Side-chain replacements in a nanobody against molybdopterin converting factor

The target is the molybdopterin converting factor of Ignicoccus.

Target sequence: MKVKVRFYAYLREKIKEKDEFECDCKTAKELFEELLRRYPELQREREEYKDSGLELGVLINGRDWRHLGEIEGDEVKVSVFPPAAGG

Starting nanobody, numbered sequentially rather than by an antibody scheme: EVQLVESGGGLVQPGRSLTLSCAASGFISDDDLYGWYRQAPGKQRELVAAIVDDSTYYIDSVRGRFTISRDNAKNSIYLQMNSLRPEDTALYYCARIDNDFDASPLKLYWGQGTQVTVSS

Co-folded model of the target and the binder:
Amino acid sequence: MKVKVRFYAYLREKIKEKDEFECDCKTAKELFEELLRRYPELQREREEYKDSGLELGVLINGRDWRHLGEIEGDEVKVSVFPPAAGG
Amino acid sequence: EVQLVESGGGLVQPGRSLTLSCAASGFISDDDLYGWYRQAPGKQRELVAAIVDDSTYYIDSVRGRFTISRDNAKNSIYLQMNSLRPEDTALYYCARIDNDFDASPLKLYWGQGTQVTVSS
Repeated sequence: MKVKVRFYAYLREKIKEKDEFECDCKTAKELFEELLRRYPELQREREEYKDSGLELGVLINGRDWRHLGEIEGDEVKVSVFPPAAGG
Repeated sequence: EVQLVESGGGLVQPGRSLTLSCAASGFISDDDLYGWYRQAPGKQRELVAAIVDDSTYYIDSVRGRFTISRDNAKNSIYLQMNSLRPEDTALYYCARIDNDFDASPLKLYWGQGTQVTVSS
């Protein structure tokens, strides 16, 4: 499937505003793991919030990845944003 | 300078409801990420709910109880909070996260917040 990802807030500067890639992903969990592999800054952000119990915000086709099983369609939109304010 | 003004907080008993409002001094856009954050004493300011276009996000502890909404005509973002619990006690802030070049430094413009206290 084709993935179109957009990064919000300070992630735009640390990574980029938008990107596109191909993923042979069937589930939201697989896509989430692929995002962490492609964008190592995301894993560093998760470590900063680990003790607070906060998790990176990721919407897959407008749905929270944590409550989404299989991904449908040939194209998927992903929104990525931090779980806490950066300043 | 964009200002966001939160209102609607208060002291309520567990199980009650409150509606928070966030009035923006400028136009709001479907393309921007708007969110409600909360901060309890000694904790980070954490995202509670967010809205972009028709898509909504909630942290697990509020999902099913809180509803975020946007009214572009009133330049306002709302948080409907139902079935309130003591752990929801915090100072609540709304914020605009957008992708324009003015937001490239990524400093969120915080208002004073509105206090929500859930206690017997």

All structures and outcomes described here come from computation, and none has been measured in an experiment.

The first mutant, I59A, shortens a CDR2 isoleucine that only grazes the target's Arg66. Predicted affinity rises relative to the starting design, and this mutant becomes the reference, the best design so far, on which the next is built. Ala59 makes no lasting contact, and the binder's Tyr57 loses its contact with target Gly57. The contacts do not explain the gain.

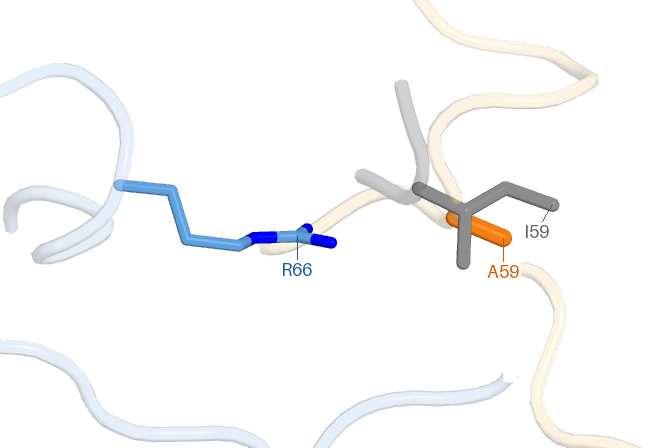
Close-up of I59A, with the old side chain in gray, the new one in orange and the target's Arg66 in blue. Here and below, any dashes link polar atoms that lie close in one sampled model; the text follows the consensus of the predictions, so the two can differ.

S55F puts a large aromatic ring in place of a CDR2 serine that rests against target Gly62. This mutant is predicted to underperform the reference and is set aside. Phe55 reaches the target's Asn61 as well as Gly62, but the ring may be too bulky to sit comfortably against this loop.

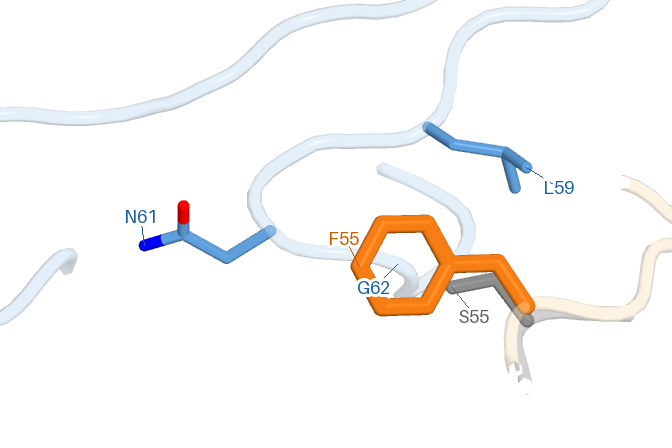
S55F with target residues Leu59, Asn61 and Gly62.

Y57W enlarges a CDR2 tyrosine lying against the target's Leu59, Asp64 and Phe81. On introducing it we see tighter predicted binding, and the replacement is kept. Trp57 retains all three partners, reaches target Gly57 and forms a hydrogen bond to Asp64, although the binder's Asp98 loses contact with target Tyr8. The indole probably covers the hydrophobic patch more fully while offering its NH to the carboxylate.

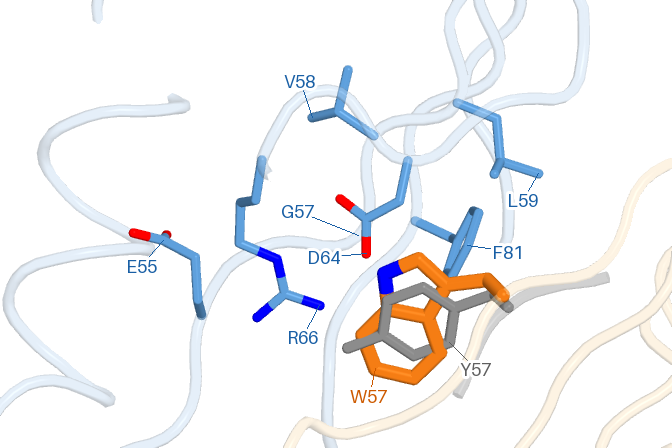
Y57W among target residues including Gly57, Leu59, Asp64 and Phe81.

L108T places a smaller, polar residue at a CDR3 position where leucine touches target Ala85. The model returns improved binding, and the mutant becomes the reference. Thr108 has no persistent partner on the target, so the benefit may be indirect, perhaps arising through the conformation of CDR3.

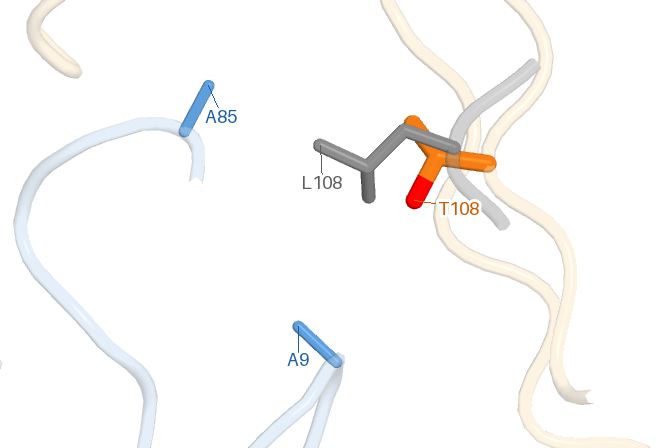
L108T with the target's Ala9 and Ala85.

N99D introduces a negative charge in CDR3, where Asn99 touches the target's Arg6 and Tyr8 and has a backbone hydrogen bond with its Arg12. Predicted affinity stays about level, and the reference is unchanged. Asp99 holds none of these contacts, which suggests that they contribute little overall.

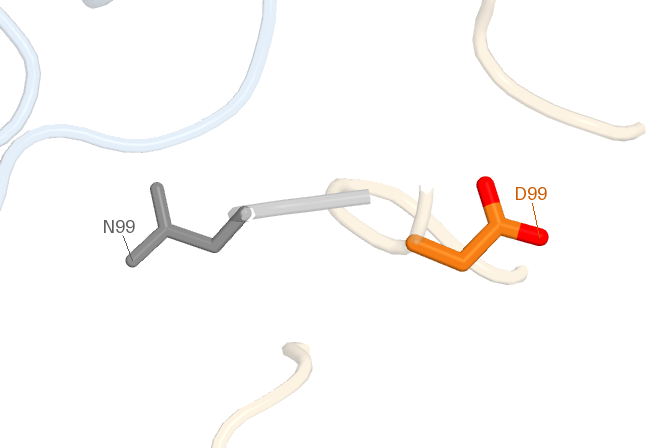
N99D, with the old binder laid onto the new pose.

D98E lengthens the neighbouring CDR3 aspartate, which only brushes target Arg12. The mutant roughly matches the reference in modelled binding and is not retained. Glu98 gains a backbone hydrogen bond with Arg12, apparently of little net value.

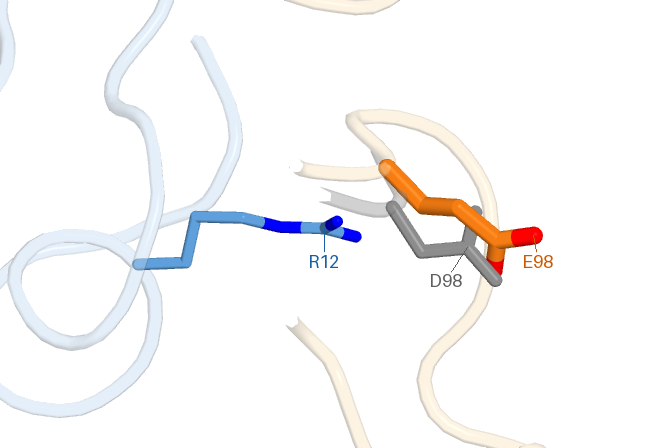
D98E beside the target's Arg12.

S55A removes the hydroxyl from the CDR2 serine that meets target Gly62. With this replacement, expected binding holds steady, and the serine stays. Ala55 still touches Gly62, while the binder's Ile97 gains contact with target Tyr8. Taken with S55F, this suggests that small size matters more here than the hydroxyl.

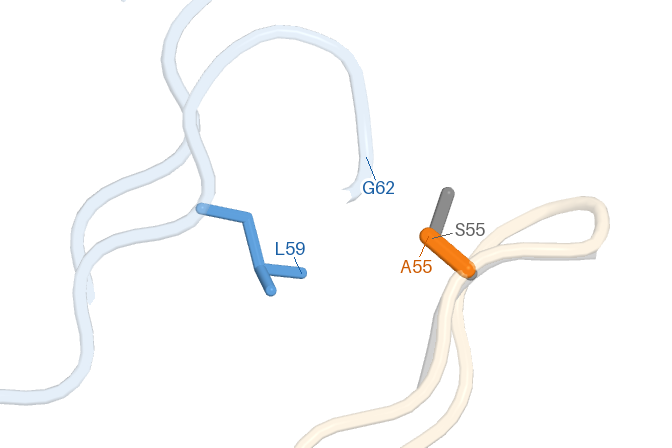
S55A with target residues Leu59 and Gly62.

L106I moves the branch point of a CDR3 leucine that lies against the target's Ala9 and Arg12 and has a backbone hydrogen bond with its Glu13. Computed binding is essentially unaltered, so the reference stands. Ile106 keeps the hydrogen bond and the Arg12 contact but trades Ala9 for packing against Glu13, seemingly an even exchange.

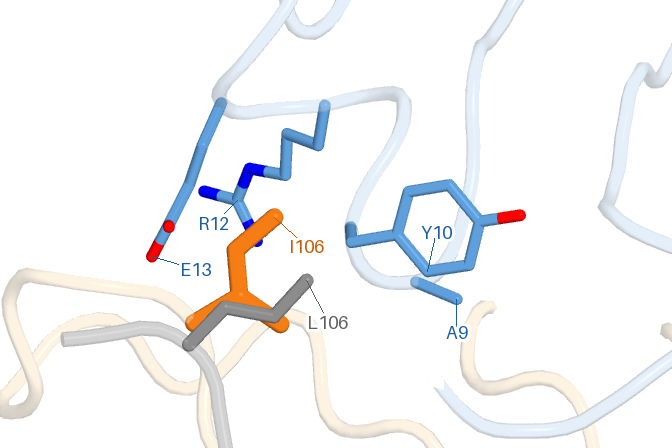
L106I with the target's Ala9, Tyr10, Arg12 and Glu13.

D31Y places an aromatic residue in CDR1, where Asp31 makes only glancing contact with the target's Arg6 and Tyr8. For this mutant, predicted affinity stays near that of the reference, and the replacement is dropped. Tyr31 forms a backbone hydrogen bond with Tyr8, but its ring finds no steady packing, which may be why it adds little.

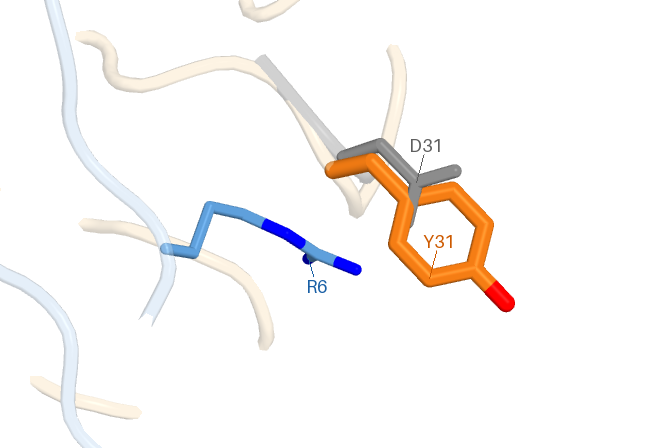
D31Y beside target Arg6.

L106F puts a ring in place of the CDR3 leucine that meets the target's Ala9, Arg12 and Glu13. This mutant is predicted to outperform the reference and takes its place. Phe106 keeps the backbone hydrogen bond and lies against target Ala9, Tyr10 and Glu13, while the binder's Tyr37 loses contact with target Ala84. The broad ring plausibly fits the start of this helix better than leucine or isoleucine, neither of which packs against Tyr10.

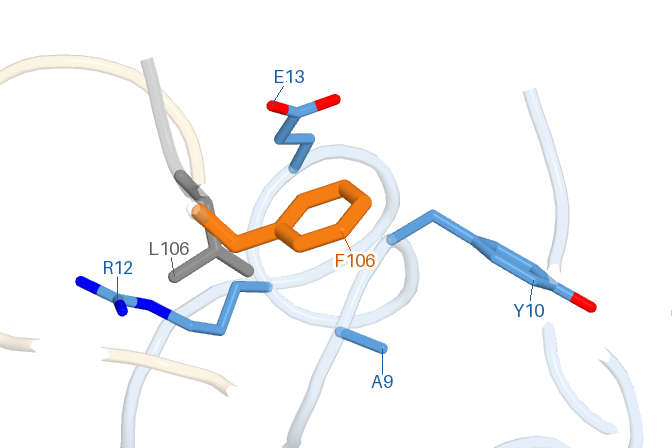
L106F with target residues Ala9, Tyr10, Arg12 and Glu13.

W57Y restores the original CDR2 tyrosine where tryptophan covers the target's Gly57, Leu59, Asp64 and Phe81. We then see looser predicted binding, and the tryptophan remains. Tyr57 lacks both the Leu59 contact and the hydrogen bond to Asp64, supporting the earlier interpretation in a different sequence background.

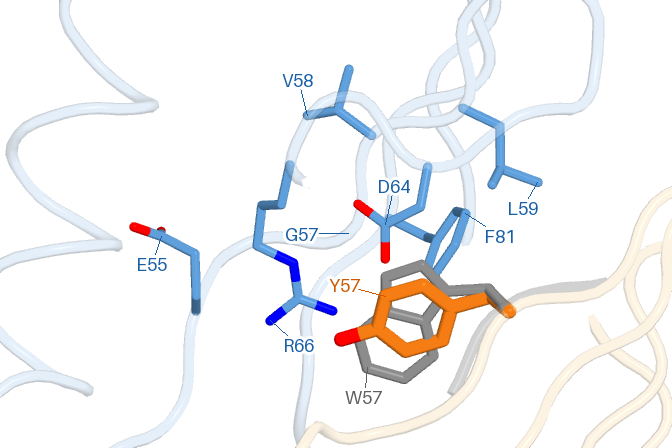
W57Y among target residues including Gly57, Leu59, Asp64 and Phe81.

L33K introduces a positive charge at the CDR1 leucine that sits against the target's Tyr8 and Phe81. Modelled binding is severely impaired, and the mutant is discarded. No reliable arrangement of the complex emerges, so the lysine's contacts cannot be described. A likely cause is the cost of burying a charge where a hydrophobic side chain met two aromatic rings.

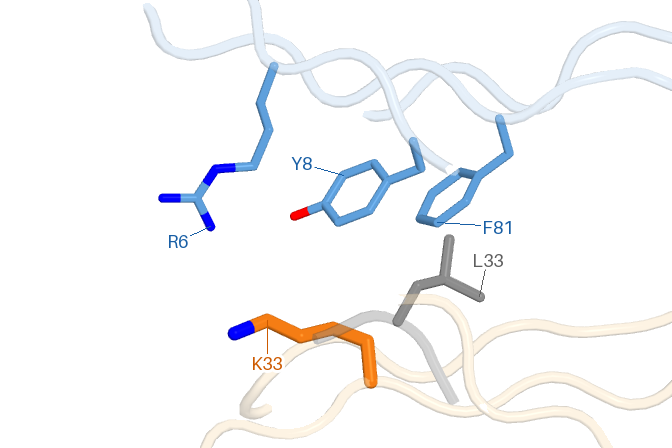
L33K with the target's Arg6, Tyr8 and Phe81.

P105D replaces a CDR3 proline resting on target Glu13. Predicted affinity falls sharply, and the reference is retained. Asp105 has no stable contact, and the binder's Asp31, Gln44 and Leu47 lose interactions with target Tyr8, Ala84 and Pro83, respectively. Repulsion from Glu13, loss of the proline's rigidity, or both may unsettle the wider interface.

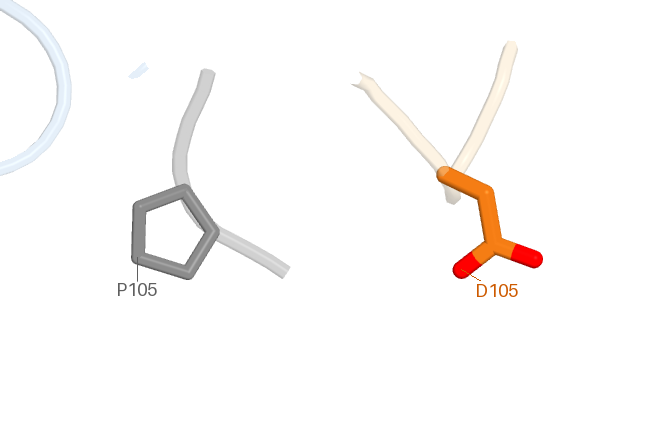
P105D, with the old binder superposed on the new pose.

N99Q extends the CDR3 asparagine, which in the present reference only skims target Arg12. The mutant is computed to bind about as well as the reference and is not adopted. Gln99 touches the target's Arg6 and Tyr8, and the binder's Tyr37 regains target Ala84. As with N99D, contacts at this position seem to count for little.

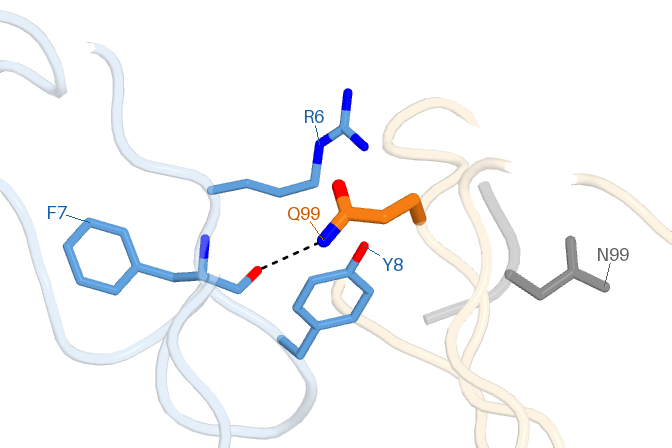
N99Q with target Arg6, Phe7 and Tyr8, the old binder laid onto the new pose.

D100K reverses the charge of a CDR3 aspartate in marginal contact with target Arg12. Introducing it leaves predicted binding steady, and the reference stands. Lys100 is equally marginal, although the binder's Asn99 gains a contact with target Arg6 and a hydrogen bond to Arg12. The position is probably too peripheral for its charge to matter.

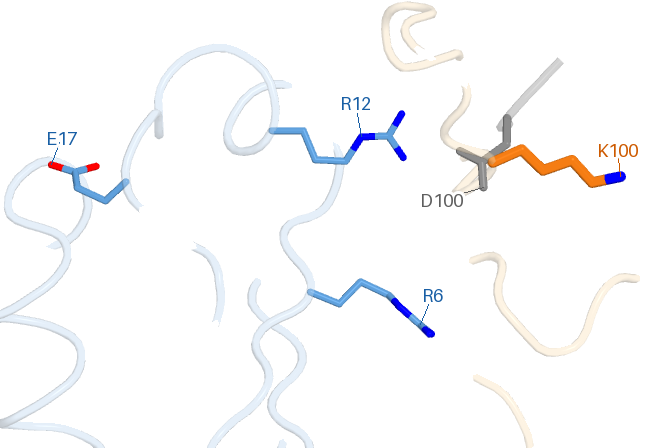
D100K with the target's Arg6, Arg12 and Glu17.

Y58N removes the ring of a CDR2 tyrosine that has a backbone hydrogen bond with target Arg66. The model reports essentially unaltered binding, and the replacement is not carried forward. Asn58 makes the same bond, which presumably does not depend on the binder's side chain.

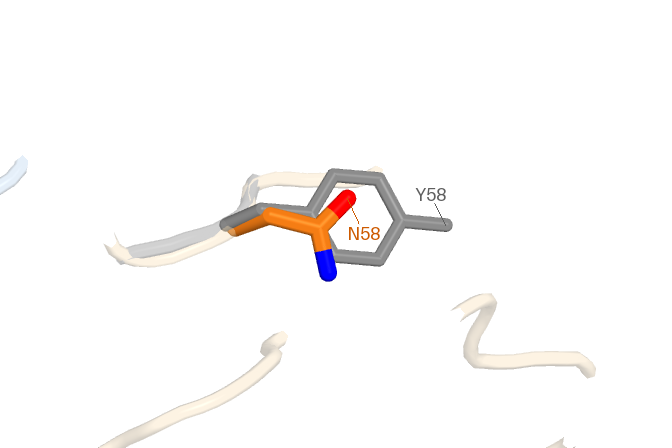
Close-up of Y58N.

The best design overall is I59A+Y57W+L108T+L106F, which is predicted to bind far better than the starting nanobody, with a confidently modelled interface.

Final sequence: EVQLVESGGGLVQPGRSLTLSCAASGFISDDDLYGWYRQAPGKQRELVAAIVDDSTWYADSVRGRFTISRDNAKNSIYLQMNSLRPEDTALYYCARIDNDFDASPFKTYWGQGTQVTVSS

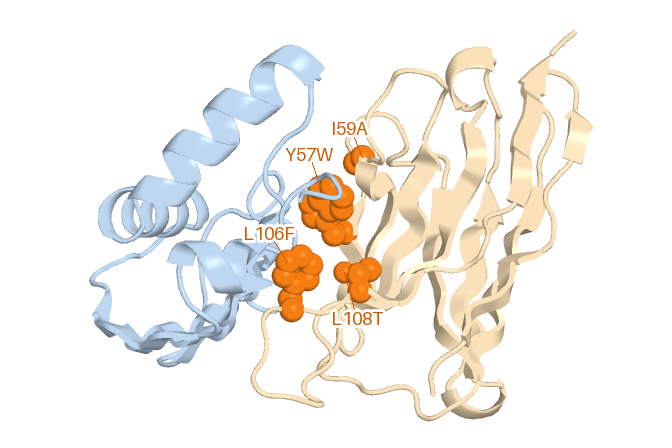
The final complex, with the target in pale blue, the binder in pale orange and the side chains that differ from the start as orange spheres.

Against this target, the predictions favor hydrophobic side chains at a few well-fitted positions. Binder position 33 is suited by leucine against the target's Tyr8 and Phe81, and position 57 by a tryptophan that covers target Leu59 and Phe81 while bonding to Asp64. In CDR3 they favor Pro105 and an aromatic Phe106 against the target segment from Ala9 to Glu13. Alanine at 59 and threonine at 108 are preferred to the larger originals, although neither makes steady contact. The framework also takes part, with backbone hydrogen bonds from Arg45 and Leu47 to target Ala85 and Pro83 and a salt bridge from Asp60 to target Arg66, but no mutant tests their importance.

Binder positions 31, 58 and 98 to 100 tolerate the replacements tried without benefiting, even where contacts are added. The predictions favor keeping position 55 small and avoiding a return to tyrosine at 57 and, above all, lysine at 33 or aspartate at 105.